How does a binder grip a surface made of an exposed strand, a neighbouring helix and a mixture of oily and charged side chains? Strands offer backbone hydrogen bonds, hydrophobic groups call for a close fit, and charges are costly to bury without a partner. Our target poses all these problems: it is a molybdopterin synthase sulfur carrier subunit from Chloroflexota, and our binder is a nanobody. Every structure and binding effect here is inferred by computation, not observed.

Target sequence: MHLPAFCTPFGIIGGHQPPSRRVVLNITLRLFAGYRERVGQSVLELTMPDGATVGSVAQMVFERYPGLIGTPNALVIAVNQEYQQHDYALSDGDEVALIPPVSGGRDD

Starting nanobody: QVQLQESGGGLVQAGGSLRLSCAASGTISSILGMGWYRQAPGKEREFVATISRSGITNYADSVKGRFTISRDNAKNTVYLQMNSLKPEDTAVYYCAVFGIRPRDSDDAPDYWGQGTQVTVSS

In silico complex, binder last:
Amino acid sequence: MHLPAFCTPFGIIGGHQPPSRRVVLNITLRLFAGYRERVGQSVLELTMPDGATVGSVAQMVFERYPGLIGTPNALVIAVNQEYQQHDYALSDGDEVALIPPVSGGRDD
Amino acid sequence: QVQLQESGGGLVQAGGSLRLSCAASGTISSILGMGWYRQAPGKEREFVATISRSGITNYADSVKGRFTISRDNAKNTVYLQMNSLKPEDTAVYYCAVFGIRPRDSDDAPDYWGQGTQVTVSS
């Protein structure tokens, strides 16, 4: 088979299904310290609409579990082990970690 | 786990109406929102409408004023009233849920129902 000059091993890959854009995201949520204790789980699954952000996760979690310490607007959140701002857009399969404000205790 | 069962699709002439239903069962407390999406042949699935647990609605521009999403909290059922239907509304309509659930369930539900066909003839 003779490939055209525009095809490379790193360019066009011979898949044939058009990519279906995910319209619903599946997010893994990790809870630590007081959040884990208050919720009773260390890992949760979130289903969110496309376009959801880190801030959307914080809001959804506080809606589901009222009484968590802190405020959703100021929560420290990591996505795939990197801290991110609340307007950071999530992708399907992302792992989100919520960092409770009292985890250091003495940093307040 | 959550299971979704859609119903109410069918064939209707342009200008007509249909009402779709989606009943959710299982781990009801994990549901913080529900919605409708649709997929026409050869097209990508697209947003139609969502409703939050508190009743806040959102609609795609293409259906505003014609479609109304509503929820019966006691039955954990969401409805889509579709009025003034057009041939371009022809699609499979899928119910979806949004929420938070434990990961360790062996019965991880689909986020989607099986779909219900809506066909609008001119």

Numbering runs sequentially along each chain, without an antibody numbering scheme. All substitutions are in the binder, and each design is compared with the parent sequence, the best one so far.

## Positions 32 and 98

Is binding diminished in the Leu32His+Phe98Leu design? Yes, it is predicted to be greatly diminished. In the parent sequence, Leu32 of CDR1 rests against Met60 and Arg64 on the target's helix, while Phe98 of CDR3 covers the target's Val24, Thr47, Met48 and Pro49. The variant has no reliable placement on the target. Histidine is more polar than leucine, and leucine offers less surface than phenylalanine, so either substitution could be responsible. We keep neither.

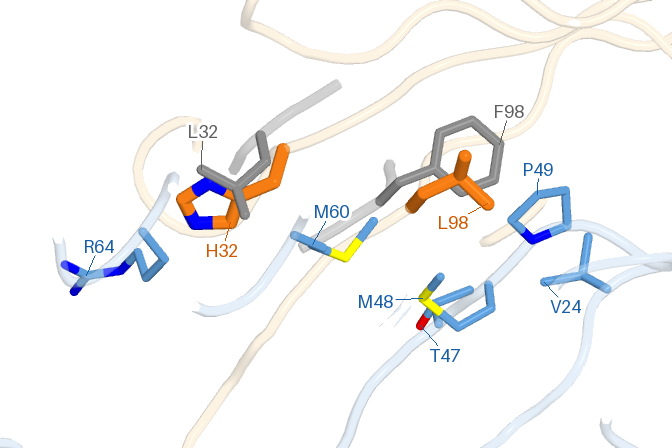
Leu32His+Phe98Leu near the target's Val24, Thr47, Met48, Pro49, Met60 and Arg64, with old side chains gray, new ones orange and target residues blue. Dashes in these pictures mark polar contacts in a single prediction; the text goes by what most predictions agree on, which may be fewer bonds.

## Position 99

Could Gly99Asp give the binder a tighter hold? No, the modelled hold is much looser. Gly99 in CDR3 forms a backbone-to-backbone hydrogen bond with the target's Thr47, and aspartate keeps it while adding further bonds to that residue. The binder's Arg53 and Ser54 also gain bonds to the target's Glu63, although its Ile100 loses contact with the target's Met60. Why don't the extra bonds help? Perhaps stripping water from a carboxylate costs more than they repay. Glycine stays.

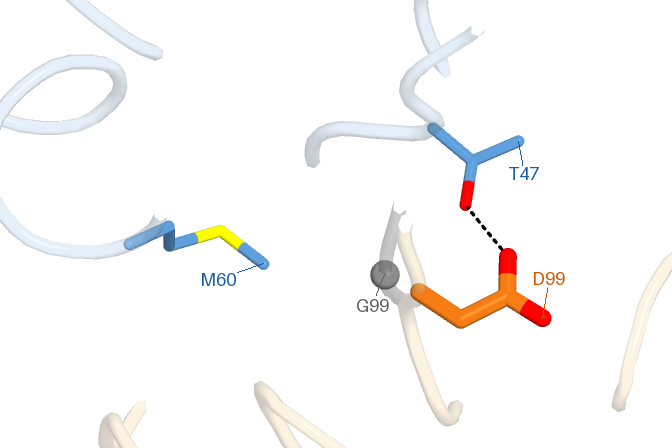
Gly99Asp with the target's Thr47 and Met60.

## Another pairing at 32 and 98

Is Leu32Asn+Phe98Leu better, worse or a tie? Far worse, by prediction. Leu32's packing on the target's helix and Phe98's on its strands give way to a complex that cannot be modelled with confidence. A small polar amide seems a poor replacement for leucine beside the target's Met60, but Phe98Leu is present again and we cannot divide the blame. The parent sequence stands.

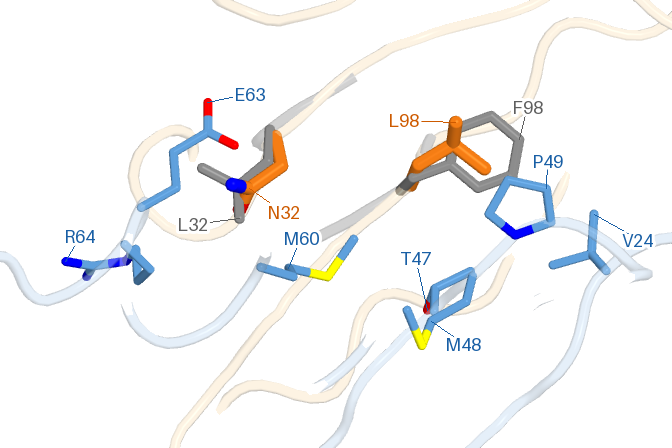
Leu32Asn+Phe98Leu laid onto the earlier pose, with target residues including Val24, Thr47, Pro49, Met60 and Arg64.

## Position 111

Would you expect Tyr111Arg to destabilise the complex? Yes, the computed complex is less stable. Tyr111, at the end of CDR3, hydrogen-bonds to the target's Asn26 and lies against both Asn26 and Thr47. Arginine makes no lasting contact with the target. Its long, charged side chain may prefer the solvent, giving up the tyrosine's contacts for nothing in return, and we leave it behind.

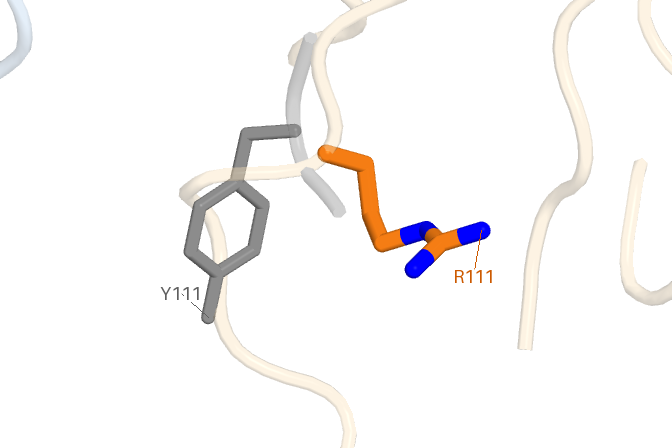
Tyr111Arg, with the old binder laid onto the new pose and no target residue close enough to be drawn.

## Back to position 99

Should we worry that Gly99Thr might wreck binding? No, it is predicted to enhance it. Threonine preserves the backbone pairing with the target's Thr47 and adds a second bond to it from the binder's backbone. Elsewhere, the binder's Tyr37 gains a hydrogen bond to the backbone of the target's Val23, and its Arg53 settles against the target's Arg64. Some packing is lost: the binder's Arg45 leaves Val23, and its Ile100 leaves the target's Met60 and Val61.

Threonine branches close to the backbone and favours an extended strand, so it may steady the pairing without aspartate's charge. This design becomes the parent sequence.

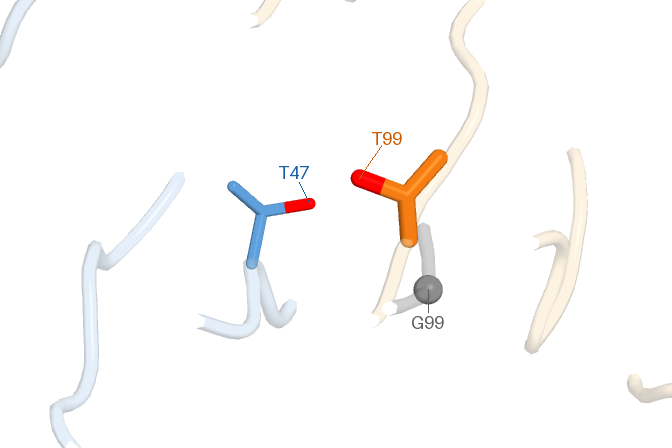
Gly99Thr beside the target's Thr47, with the old binder laid onto the new pose.

## Positions 98 and 111

Does Phe98Leu+Tyr111Asn reduce binding? Yes, the predicted reduction is large. The binder's Tyr111 now lies against the target's Val24 and Thr47, both of which Phe98 also touches. With the two rings replaced, no convincing docked arrangement emerges. Shrinking both may leave this patch too thinly covered, though their separate effects are unknown. Both rings remain for now.

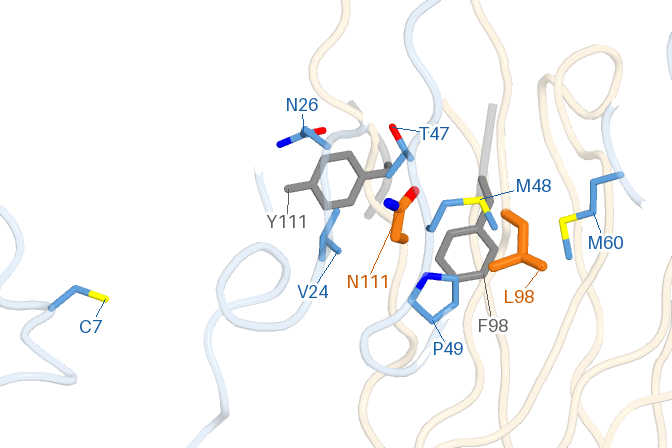
Phe98Leu+Tyr111Asn with target residues including Val24, Asn26, Thr47, Met48 and Pro49.

## Position 32 alone

Is binding diminished by Leu32Val? Yes, severely so in the prediction. In the current parent sequence, Leu32 reaches the target's Leu46, Met60 and Arg64; with valine, the binder's placement becomes uncertain. Valine is still hydrophobic, but it is shorter and branches earlier. This single substitution suggests that oiliness is not enough, and that leucine's reach and shape matter. We retain it.

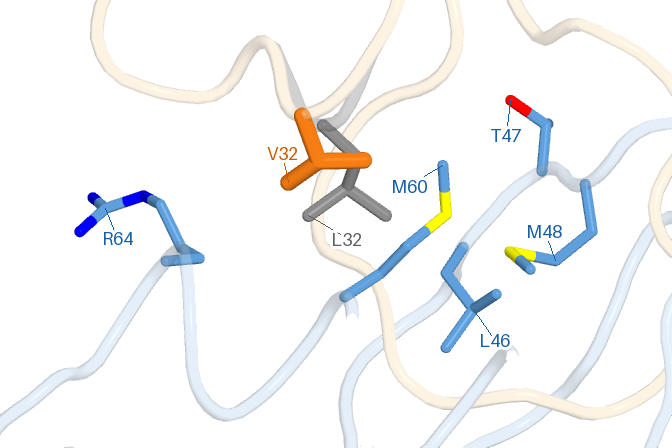
Leu32Val laid onto the earlier pose, with the target's Leu46, Thr47, Met48, Met60 and Arg64.

## Positions 30 and 98

Could Ser30Trp+Phe98Leu tighten the hold? No, the expected hold is far weaker. Ser30 in CDR1 has no persistent target contact, whereas Phe98 spans the patch from the target's Val24 to Pro49. The variant gives no trustworthy complex, so we cannot say whether tryptophan finds a partner. Every design containing Phe98Leu has fared badly, which casts suspicion on it, but each carries a second substitution. This pair is dropped too.

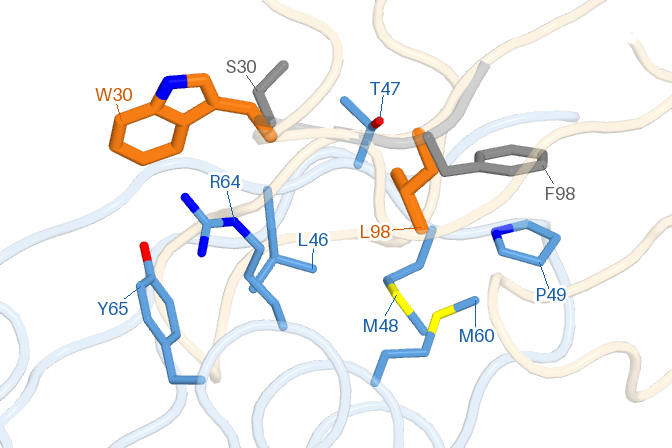
Ser30Trp+Phe98Leu laid onto the earlier pose, with target residues including Thr47, Met48, Pro49, Arg64 and Tyr65.

## Positions 53 and 101

Where does Arg53Asn+Arg101Met fall: better, worse or level? It is computed to be much worse. Arg53 of CDR2 lies against the target's Arg64 despite their like charges, while asparagine only grazes the target's Glu63. In CDR3, methionine keeps Arg101's backbone bond to the target's Glu45 but loses its packing there, and the binder shifts. Relieving a repulsion might sound helpful, but the lost packing, or the removal of two positive charges near glutamates, may outweigh it. Both arginines stay.

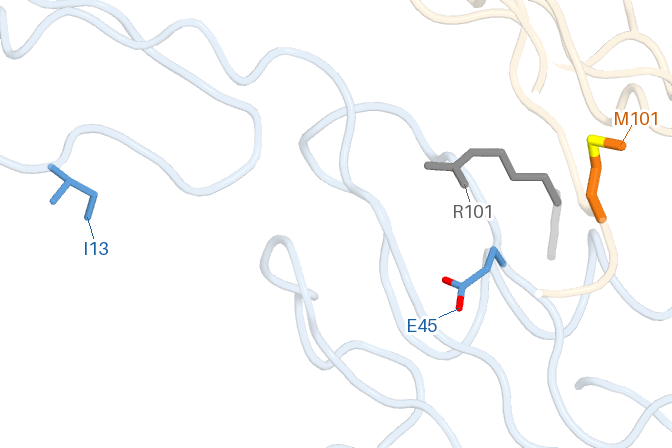
Arg101Met with the target's Ile13 and Glu45.

## Back to position 111

Would you expect Tyr111Gln to destabilise the complex? No, the model points to a more stable one. Tyrosine touches the target's Val24 and Thr47, and glutamine keeps only Val24. The binder shifts, and its Tyr37 loses the bond to the target's Val23 backbone. These contacts do not explain the gain. A neutral, slimmer side chain may let the binder seat itself better while still touching the target, as arginine did not. We carry Gln111 forward alongside Thr99.

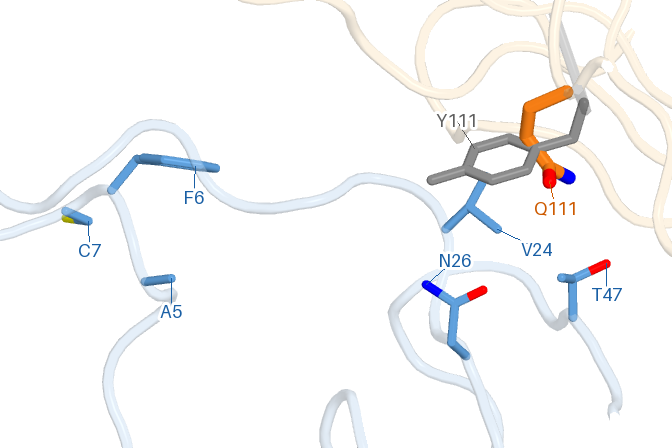
Tyr111Gln with target residues including Val24, Asn26 and Thr47.

## Position 103

Is there reason to fear for binding with Arg103Pro? Yes, it is predicted to worsen sharply. Arg103 in CDR3 makes a backbone-to-backbone bond with the target's Val43, packs against Val43 and Glu45, and forms a salt bridge with Glu45. The proline design cannot be placed reliably. Proline lacks both the charge and a backbone amide hydrogen, and it restricts the loop, so several supports probably go at once. We keep arginine.

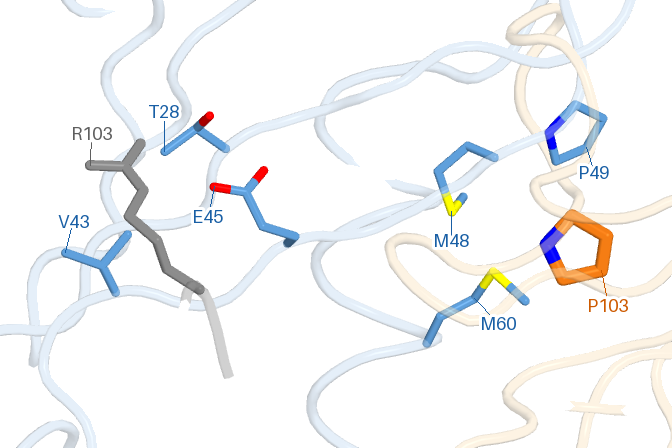
Arg103Pro laid onto the earlier pose, with target residues including Thr28, Val43 and Glu45.

## Positions 54 and 101

Does Ser54Ala+Arg101Gly reduce binding? Yes, and by a wide margin in the calculation. Ser54 of CDR2 touches the target's Glu63 and hydrogen-bonds to it through both backbone and side chain, while Arg101 pairs with and rests on the target's Glu45. No dependable binding arrangement is found for the variant. Alanine removes a hydroxyl and glycine may loosen CDR3's strand pairing, but we cannot tell which matters more. The parent sequence is unchanged.

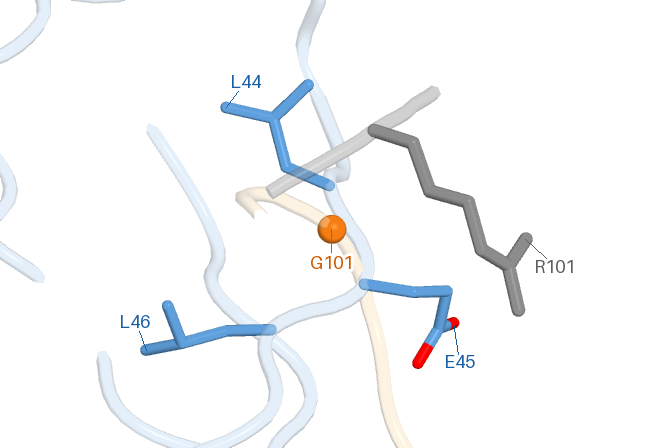
Arg101Gly laid onto the earlier pose, with the target's Leu44, Glu45 and Leu46.

## Position 53 alone

Is binding diminished in the Arg53Tyr design? Yes, the modelled loss is large. The binder's Arg53 now lies along both Glu63 and Arg64 of the target, and with tyrosine the docking is unresolved. A long, flexible, positive side chain may suit this pair of opposite charges better than a rigid ring, or the short asparagine tried earlier. Nearby like charges are evidently not always worth removing, and Arg53 stays.

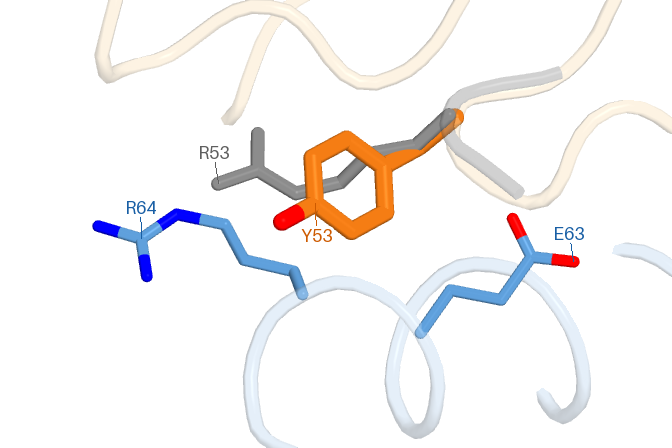
Arg53Tyr laid onto the earlier pose, with the target's Glu63 and Arg64.

## Position 102

Could Pro102Leu give a tighter hold? No, a far looser one is predicted. Pro102 in CDR3 touches the target's Gln41, and the leucine design yields no credible complex. One small contact hardly explains so large an effect. More likely, proline shapes the loop between Arg101 and Arg103, whose backbones both bond to the target's strand. We retain proline.

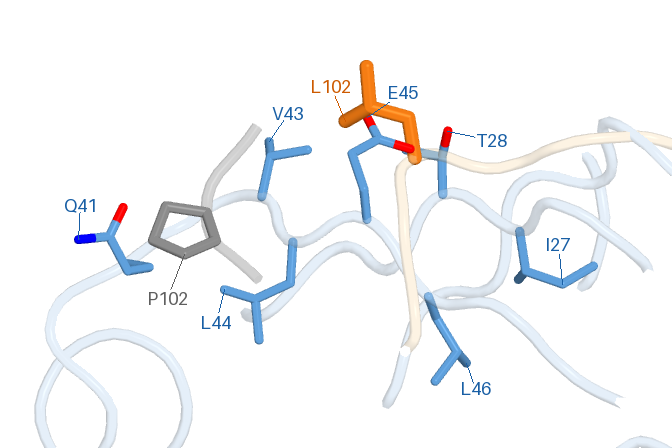
Pro102Leu laid onto the earlier pose, with target residues including Gln41, Val43, Leu44 and Glu45.

## Positions 33 and 54

Better, worse or a tie for Gly33Ile+Ser54Gly? Better, according to the prediction. Gly33 in CDR1 has no stable target contact, but isoleucine reaches the target's Met48, Pro49 and Met60, bridging strand and helix. Gly54 gives up serine's side-chain bond and packing with the target's Glu63 while keeping the backbone bond, and the binder shifts. New hydrophobic packing is an attractive explanation, but glycine's flexibility could also help, and neither substitution is tested alone. Both join the parent sequence.

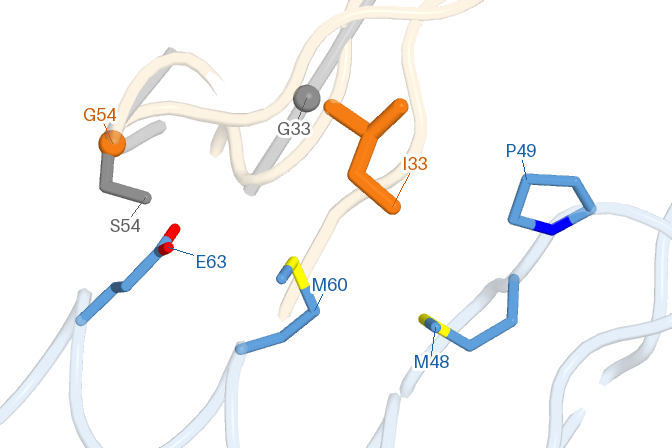
Gly33Ile+Ser54Gly with the target's Met48, Pro49, Met60 and Glu63, the old binder laid onto the new pose.

## Another side chain at 99

Would you expect Thr99Tyr to destabilise the complex? Yes, the prediction is for a much less stable complex. Thr99 makes two hydrogen bonds from its backbone to the target's Thr47, whereas tyrosine leaves the binder without a well-defined position. The ring may be too bulky where the two backbones meet. Taken with glycine and aspartate, this suggests a preference for a compact, uncharged, strand-favouring residue, and threonine stays.

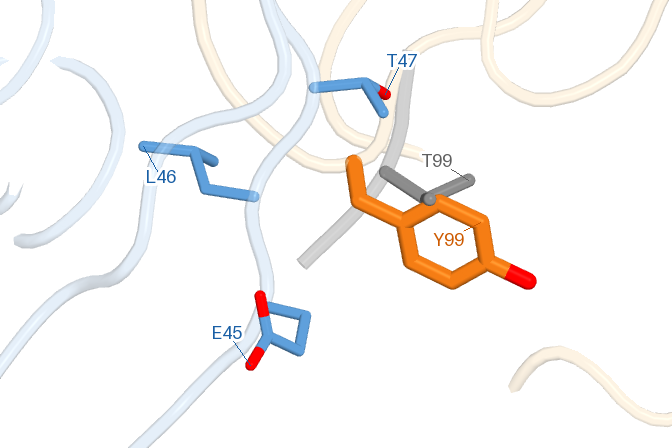
Thr99Tyr laid onto the earlier pose, with the target's Glu45, Leu46 and Thr47.

## What does this target want?

The best design carries Gly33Ile+Ser54Gly+Gly99Thr+Tyr111Gln. It is predicted to bind far better than the starting nanobody, with a confidently modelled interface.

Final sequence: QVQLQESGGGLVQAGGSLRLSCAASGTISSILIMGWYRQAPGKEREFVATISRGGITNYADSVKGRFTISRDNAKNTVYLQMNSLKPEDTAVYYCAVFTIRPRDSDDAPDQWGQGTQVTVSS

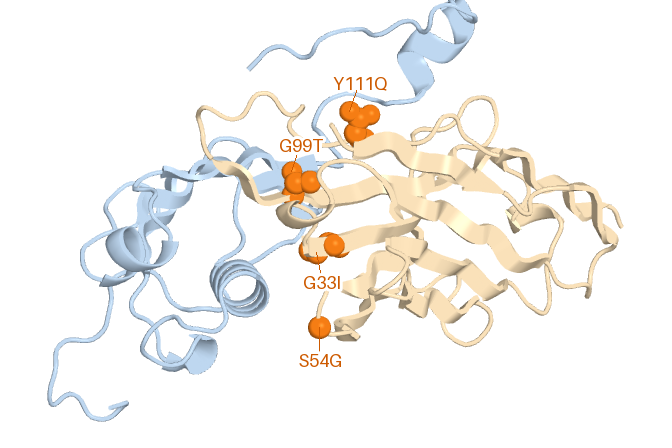
The whole final complex, with the target pale blue, the binder pale orange and side chains that differ from the start as orange spheres.

The predictions favour a CDR3 that runs along the target's strand, with the backbones of Thr99 and Arg101 bonded to the target's Thr47 and Glu45. Position 99 does best with compact, neutral threonine, position 102 with rigid proline, and position 103 with an arginine that forms a salt bridge to Glu45.

Around this pairing, they favour well-fitted hydrophobic side chains. The binder's Leu32 meets the target's Met60 and Arg64, and Ile33, introduced together with Gly54, covers Met48, Pro49 and Met60. Phe98 spans the target's Val24, Thr47, Met48 and Pro49, although its role is never isolated. Ile100 lies against the target's Leu44, Leu46 and Arg64, and the framework's Tyr37 and Trp112 against its Val23, but these three are never varied.

At the helix, the models favour keeping the binder's Arg53 and hydrogen bonds to the target's Glu63, supplied by Ser52 and the Gly54 backbone. At position 111 they prefer neutral glutamine, even though it has no steady target contact in the final complex. They argue against a carboxylate or large ring at 99, a shortened side chain at 32, tyrosine at 53, arginine at 111, and moving proline into 103 or out of 102.